Engineer: The target is Polyketide cyclase / dehydrase and lipid transport, from Actinomycetes.

Target sequence: MAKVEVQVASQMTPEQAWKLASDLGRFDEWLTIFGGWRSAVPDIIEVGTRVSALIKVKGFRNVIHWEVTQYDEPRRIEMRGHGRGGVRIALMMTVGEDPAGSCFHLVADLSGGLLSGPVGSLVAKVLTSDVRKSVQNLAALH

Starting minibinder: SKNLSPEERAERRRDTLELAKFLYRAFGERFAWSDNPRLRRLFQRAQRDLQAGMNPAEFREFAKVIAEVDAKNAARKAAGIEPNDD

Computed backbone of the complex, before any changes:
Amino acid sequence: MAKVEVQVASQMTPEQAWKLASDLGRFDEWLTIFGGWRSAVPDIIEVGTRVSALIKVKGFRNVIHWEVTQYDEPRRIEMRGHGRGGVRIALMMTVGEDPAGSCFHLVADLSGGLLSGPVGSLVAKVLTSDVRKSVQNLAALH
Amino acid sequence: SKNLSPEERAERRRDTLELAKFLYRAFGERFAWSDNPRLRRLFQRAQRDLQAGMNPAEFREFAKVIAEVDAKNAARKAAGIEPNDD
Repeated sequence: MAKVEVQVASQMTPEQAWKLASDLGRFDEWLTIFGGWRSAVPDIIEVGTRVSALIKVKGFRNVIHWEVTQYDEPRRIEMRGHGRGGVRIALMMTVGEDPAGSCFHLVADLSGGLLSGPVGSLVAKVLTSDVRKSVQNLAALH
Repeated sequence: SKNLSPEERAERRRDTLELAKFLYRAFGERFAWSDNPRLRRLFQRAQRDLQAGMNPAEFREFAKVIAEVDAKNAARKAAGIEPNDD
């Protein structure tokens, strides 16, 4: 099981943090691995919403096709994604309270194809710093 | 066992090979020459898994990536650079 998990505090209120994190139009401002949307982007996010994004990691490019599987605004979103090479991702993000204001908690489980076993363990190790930096960017954005 | 056309199966094999080549480059830069024997052993296991399903042509293509990474790491080591195996 390959798992990326980060927690980052922010001075934003939980409501402000959620509004920012759910603003699909601003992803390029904070997500270091974001290469742009490859589908229409809806105004409203809900269960069953589907979007596709180019993810770039160290020159590797893979379009990930996402579906929202849980949407509990303004607290929690869950998504499932798939891409080339048999890549599958289960993503959860929550926004909660923190003494500083709010806290982002992001968990991504990577699986499928080559990502089982020791390959997955190394992928998670490599990706965690990029994901943490992205969420730190998000926490400082406003 | 899936309802894939021959063309779709070939595309999936190409995608898998390209992902394997990328992962080897990313891992090899960090872990193939790590001083931490646990990380080197984990990397060796990961390398075997990346290659497990390859046909002979894919194996030959992947071997070029192995050689590329080995040469880069040897040059880095000769230059006094340490692996970033964090």

Analyst: All structures and binding changes here are computed predictions, unconfirmed by measurement.

Engineer: True or false: Leu42Trp + Asp86Trp would cost the binder some predicted binding.

Analyst: True, a great deal. The binder's Leu42, in helix 2, rests against target Pro118, Ser121 and Leu122, and its terminal Asp86 makes a backbone hydrogen bond to target Lys125. The variant cannot be placed reliably, so crowding by tryptophan is only a guess.

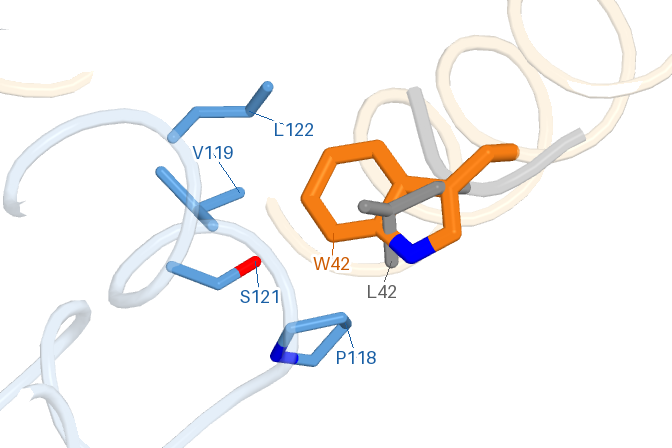
Leu42Trp, with the old side chain gray, the new one orange, and target Pro118, Val119, Ser121 and Leu122 blue. In every panel, a dashed line is a polar contact in that particular model; the discussion ignores those that don't recur across predictions.

Engineer: With Leu19Trp + Leu42His, would the modelled complex be more or less stable?

Analyst: Less stable. In binder helix 1, Trp19 keeps target Phe60 and Leu114 but trades Gly85 for Leu115 and Val123. Binder His42 retains only target Leu122, and neighboring contacts shift. Either bulk at 19 or polarity at 42 could be responsible.

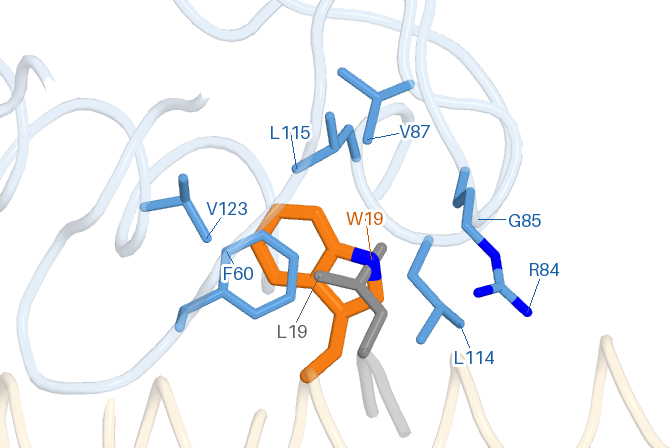
Leu19Trp among target Phe60, Gly85, Leu114, Leu115 and Val123.

Engineer: Does Phe27Trp + Ala46Lys push predicted affinity up or down?

Analyst: Sharply down. Binder Phe27 covers target Val119, Leu122, Val123 and Val126, while binder Ala46 meets target Pro118 and Val119. No dependable arrangement emerges for the variant. A larger ring or a long charged chain may fit this hydrophobic helix poorly.

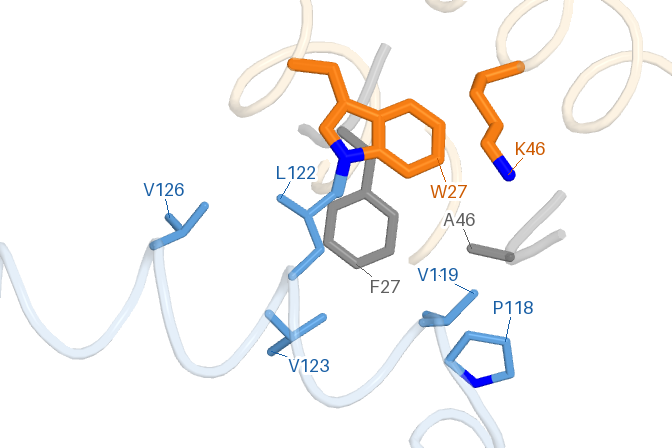
Phe27Trp + Ala46Lys beside target Pro118, Val119, Leu122, Val123 and Val126.

Engineer: Were the binder to carry Asp85Trp, how would it fare against the running best?

Analyst: Worse, by prediction. This binder loop residue grazes target Lys125, and tryptophan finds no lasting partner. Helix 1 gains a contact with target Gly59 and loses ones with Val57, Val119 and Val126, for no evident reason.

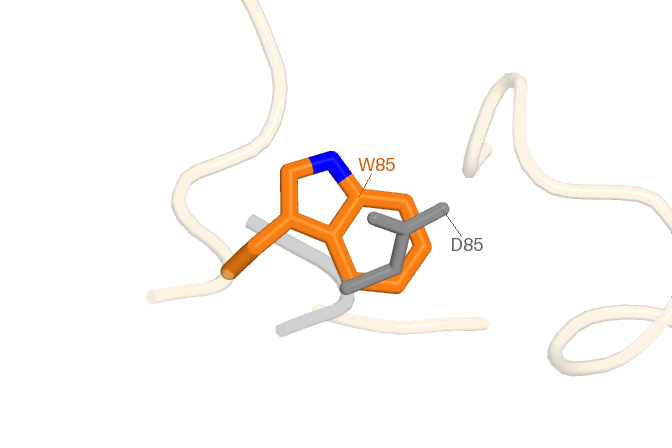
Asp85Trp, with no target residue near enough to draw.

Engineer: Is Leu19Phe + Leu23Tyr likely to harm binding?

Analyst: Yes, the predicted harm is large. Binder Leu19 sits against target Phe60, Gly85 and Leu114, and binder Leu23 against target Val123. The variant's placement is uncertain, but rigid rings may fit here less readily than leucines.

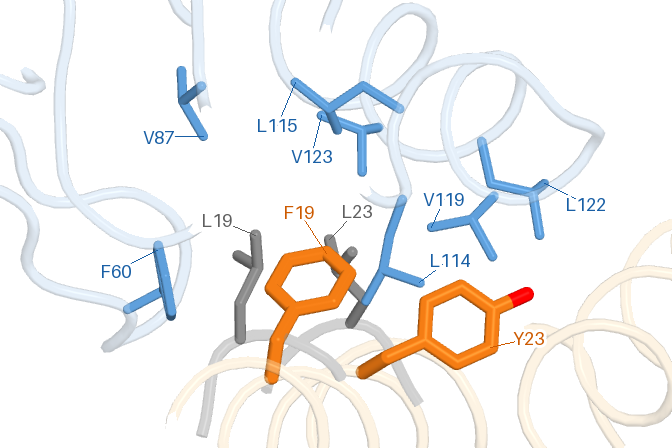
Leu19Phe + Leu23Tyr near target Phe60, Leu114, Leu115 and Val123.

Engineer: True or false: Ala26Leu would weaken binding.

Analyst: False; predicted binding rises greatly, making this the running best. In binder helix 1, Ala26 has no steady partner, whereas leucine reaches target Lys58 and Val126. It probably fills a gap between the lysine's hydrocarbon stem and the valine, outweighing contacts lost elsewhere, including the hydrogen bond to target Lys125.

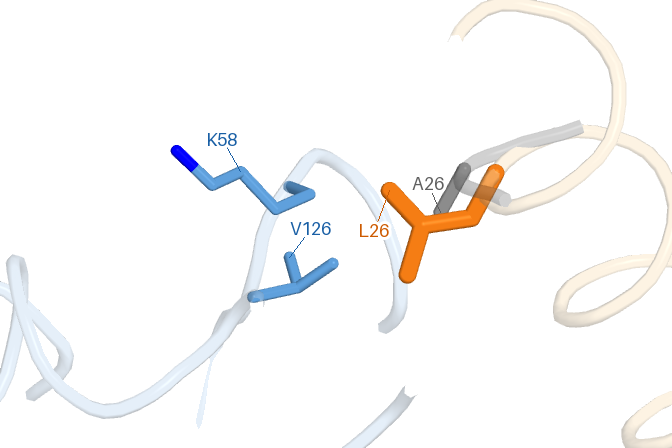
Ala26Leu with target Lys58 and Val126.

Engineer: If Asp15Ile + Arg30Ala went in on top, would the complex be more or less stable?

Analyst: Less stable, as modelled. Binder Ile15 touches target Arg84 and Gly85 but forfeits aspartate's salt bridge to that arginine. Trimming binder Arg30 removes a like charge near target Lys58, but also its contact with target Val126. Either loss could matter.

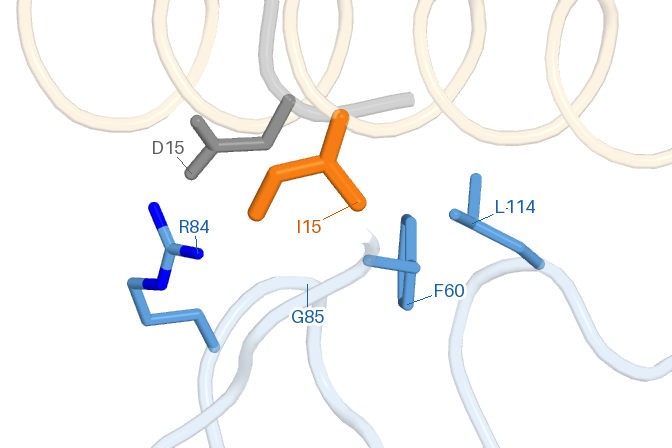
Asp15Ile near target Arg84 and Gly85, with the old binder laid onto the new pose.

Engineer: Which way does Gln44Lys + Gln47Ala move predicted affinity?

Analyst: Up, and both join the running best. Neither helix 2 position holds the target steadily before or after, so contacts don't explain it. Alanine may stabilize the binder's helix, but its share cannot be separated from lysine's.

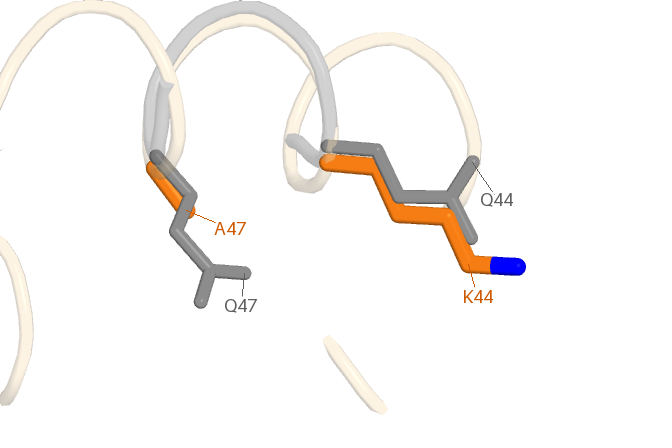
Gln44Lys + Gln47Ala, with no target residue within drawing range.

Engineer: How would a binder carrying Leu39Met + Asp86Ser compare?

Analyst: It is predicted to be on par, so the running best stays. Binder Met39 leans on target Lys125 as leucine does, and binder position 86 only brushes that lysine either way. Both nonpolar chains at 39 seem to suit the lysine's stem.

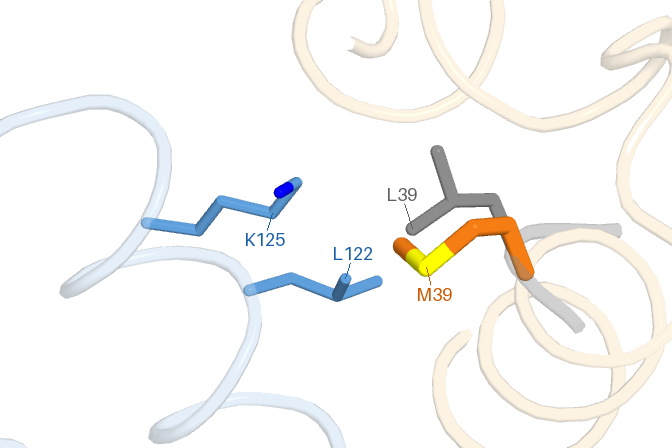
Leu39Met beside target Leu122 and Lys125.

Engineer: Is Phe22Trp + Phe27Tyr likely to be harmful?

Analyst: Yes, severely, by prediction. Binder Trp22 keeps target Lys58 and Phe60 and hydrogen-bonds to the backbone of Val57 and Lys58. Binder Tyr27 bonds to the backbone of target Leu122 and Val123, but exchanges packing against Val119 and Val123 for Val126. The new bonds may not repay the cost of taking polar groups out of water.

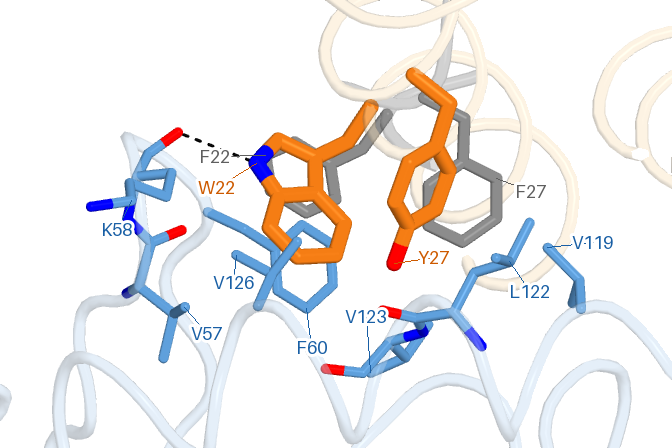
Phe22Trp + Phe27Tyr with target Val57, Lys58, Phe60, Leu122 and Val123.

Engineer: True or false: Asp15Arg + Ala20Ser would cost some binding.

Analyst: False; predicted binding is retained, though neither substitution is kept. Binder Arg15 loses the salt bridge to target Arg84, and binder Ser20, Thr16 and Leu19 all lose touch with target Leu114. The contacts don't explain this tolerance, but the salt bridge appears dispensable here.

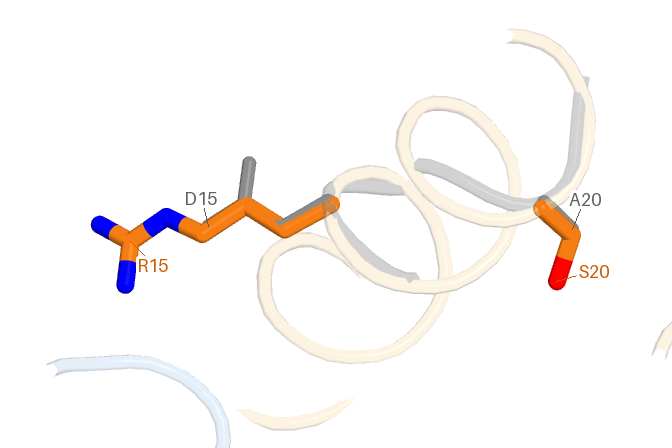
Asp15Arg + Ala20Ser, with the old binder laid onto the new pose and no target residue close enough to draw.

Engineer: Would Phe27Tyr + Asp86Gln make the complex more or less stable?

Analyst: Far less stable, as computed. Binder Tyr27 keeps target Val119, Leu122 and Val123 and adds a hydrogen bond to the Val123 backbone, while binder Gln86 still skims target Lys125. Helix 2 loses contacts with target Pro118 and Lys125. Both Tyr27 rounds fare badly, which casts suspicion on the hydroxyl without isolating it.

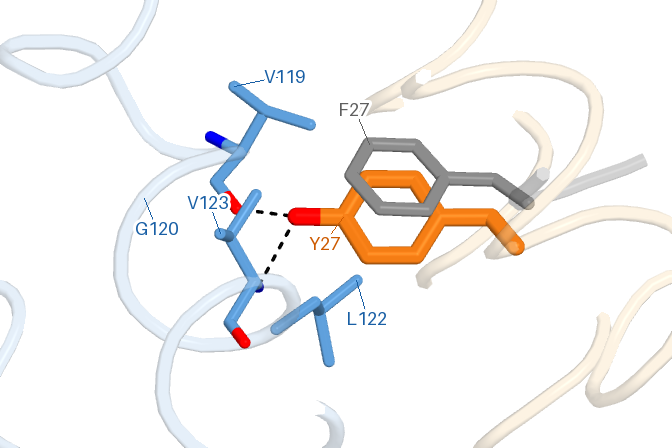
Phe27Tyr against target Val119, Gly120, Leu122 and Val123.

Engineer: Does Phe27Ile + Arg45Met send expected affinity up or down?

Analyst: Up, and the pair enters the running best. Binder Ile27 keeps target Leu122 and Val123 but releases Val119, and binder Met45 covers target Pro118 as arginine does. Elsewhere, helix 1 gains contacts with target Val57, Val87 and Leu114. A compact chain at 27 may let that helix settle, or methionine may suit the nonpolar proline better.

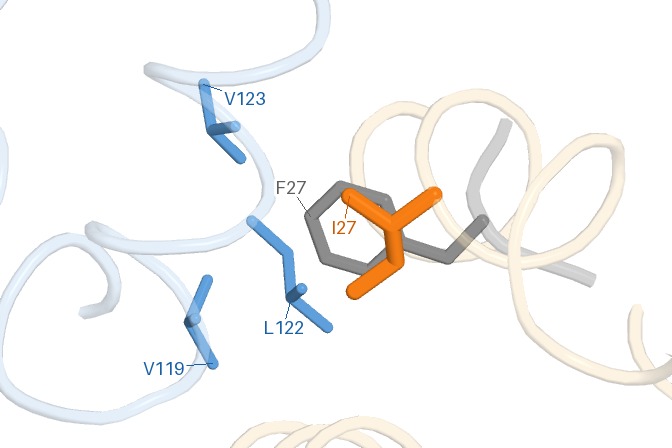
Phe27Ile with target Val119, Leu122 and Val123.

Engineer: Were the binder to carry Asp15Gly, how would it fare?

Analyst: Predictably enough to call worse than the running best, in the model. Glycine gives up the packing and salt bridge with target Arg84, scarcely reaching it or Gly85. Since the Arg15 variant tolerates losing that bridge, glycine's tendency to loosen helices may contribute.

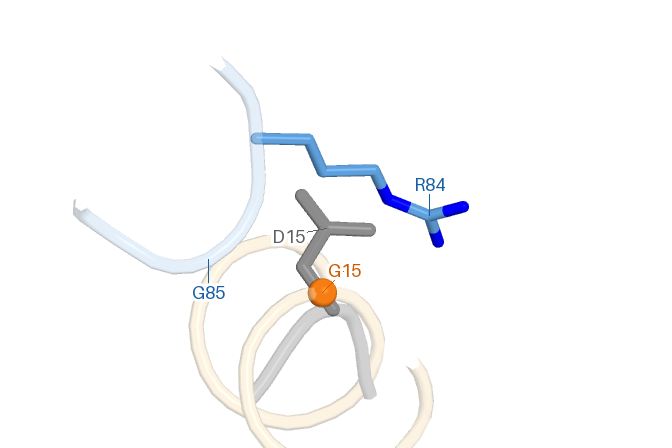
Asp15Gly beside target Arg84 and Gly85.

Engineer: Is Ala20Gly + Leu23Val likely to hurt binding?

Analyst: No, it is predicted neutral, and the running best stands. Binder position 20 remains marginal to target Leu114. Binder Val23 lets go of target Leu114 and Leu115 but holds Val123, so a shorter hydrophobic chain seems sufficient.

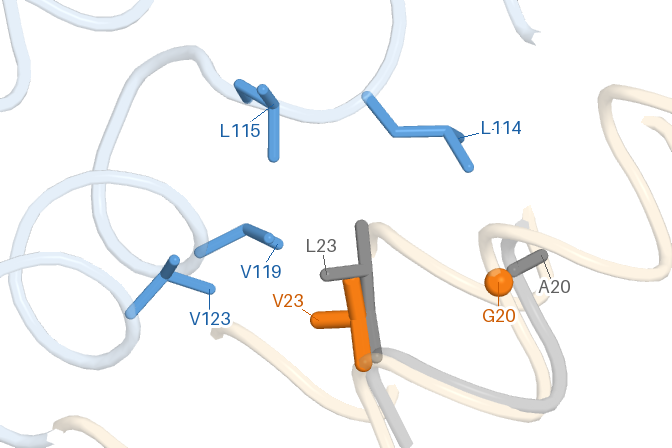
Ala20Gly + Leu23Val near target Leu114, Leu115, Val119 and Val123.

Engineer: True or false: Ala20Gln + Leu42Phe would reduce binding.

Analyst: True, predicted binding falls. Binder Gln20 now rests on target Leu114, and binder Phe42 adds target Ser121 to Pro118 and Leu122. However, binder Thr16 and Leu50 lose target Leu114, and binder Leu39 loses target Lys125. The larger chains may displace their neighbors.

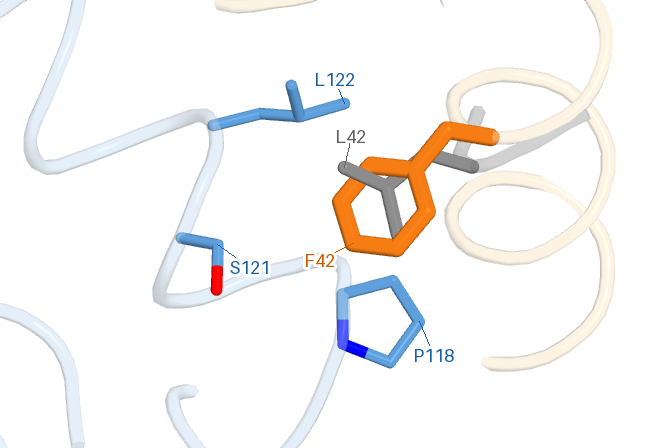
Leu42Phe against target Pro118, Ser121 and Leu122.

Engineer: Which design is best overall?

Analyst: The one carrying Ala26Leu + Phe27Ile + Gln44Lys + Arg45Met + Gln47Ala. It is predicted to bind far better than the start, with a confidently modelled interface.

Final sequence: SKNLSPEERAERRRDTLELAKFLYRLIGERFAWSDNPRLRRLFKMAARDLQAGMNPAEFREFAKVIAEVDAKNAARKAAGIEPNDD

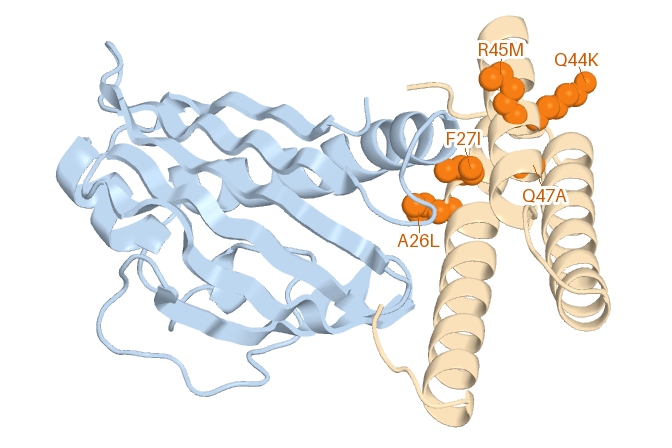
The final complex, with the target pale blue, the binder pale orange and side chains differing from the start as orange spheres.

Engineer: What does this target want from a binder?

Analyst: The predictions favor a hydrophobic face of mostly medium-sized aliphatic chains. The clearest gain is leucine at binder 26, spanning target Lys58 and Val126. Also on helix 1, they favor Leu19 and Phe22 around target Phe60, leucine or valine at 23 against target Val123, and Ile27 and Phe31 on target Leu122. Binder Asp15 pairs with target Arg84 and is preferred over glycine.

On helix 2, the favored design sets Leu42, Phe43, Met45, Ala46 and Leu50 along the target's Pro118, Val119 and Leu122 patch, with Leu39, or equally methionine, on target Lys125.

The predictions disfavor tryptophan at binder 85, rings at 19, 23 and 42, tryptophan at 22 or 27, tyrosine at 27 and lysine at 46, though all but the first come from paired substitutions. Extra contacts and hydrogen bonds seem to help little when they unsettle the surrounding hydrophobic fit.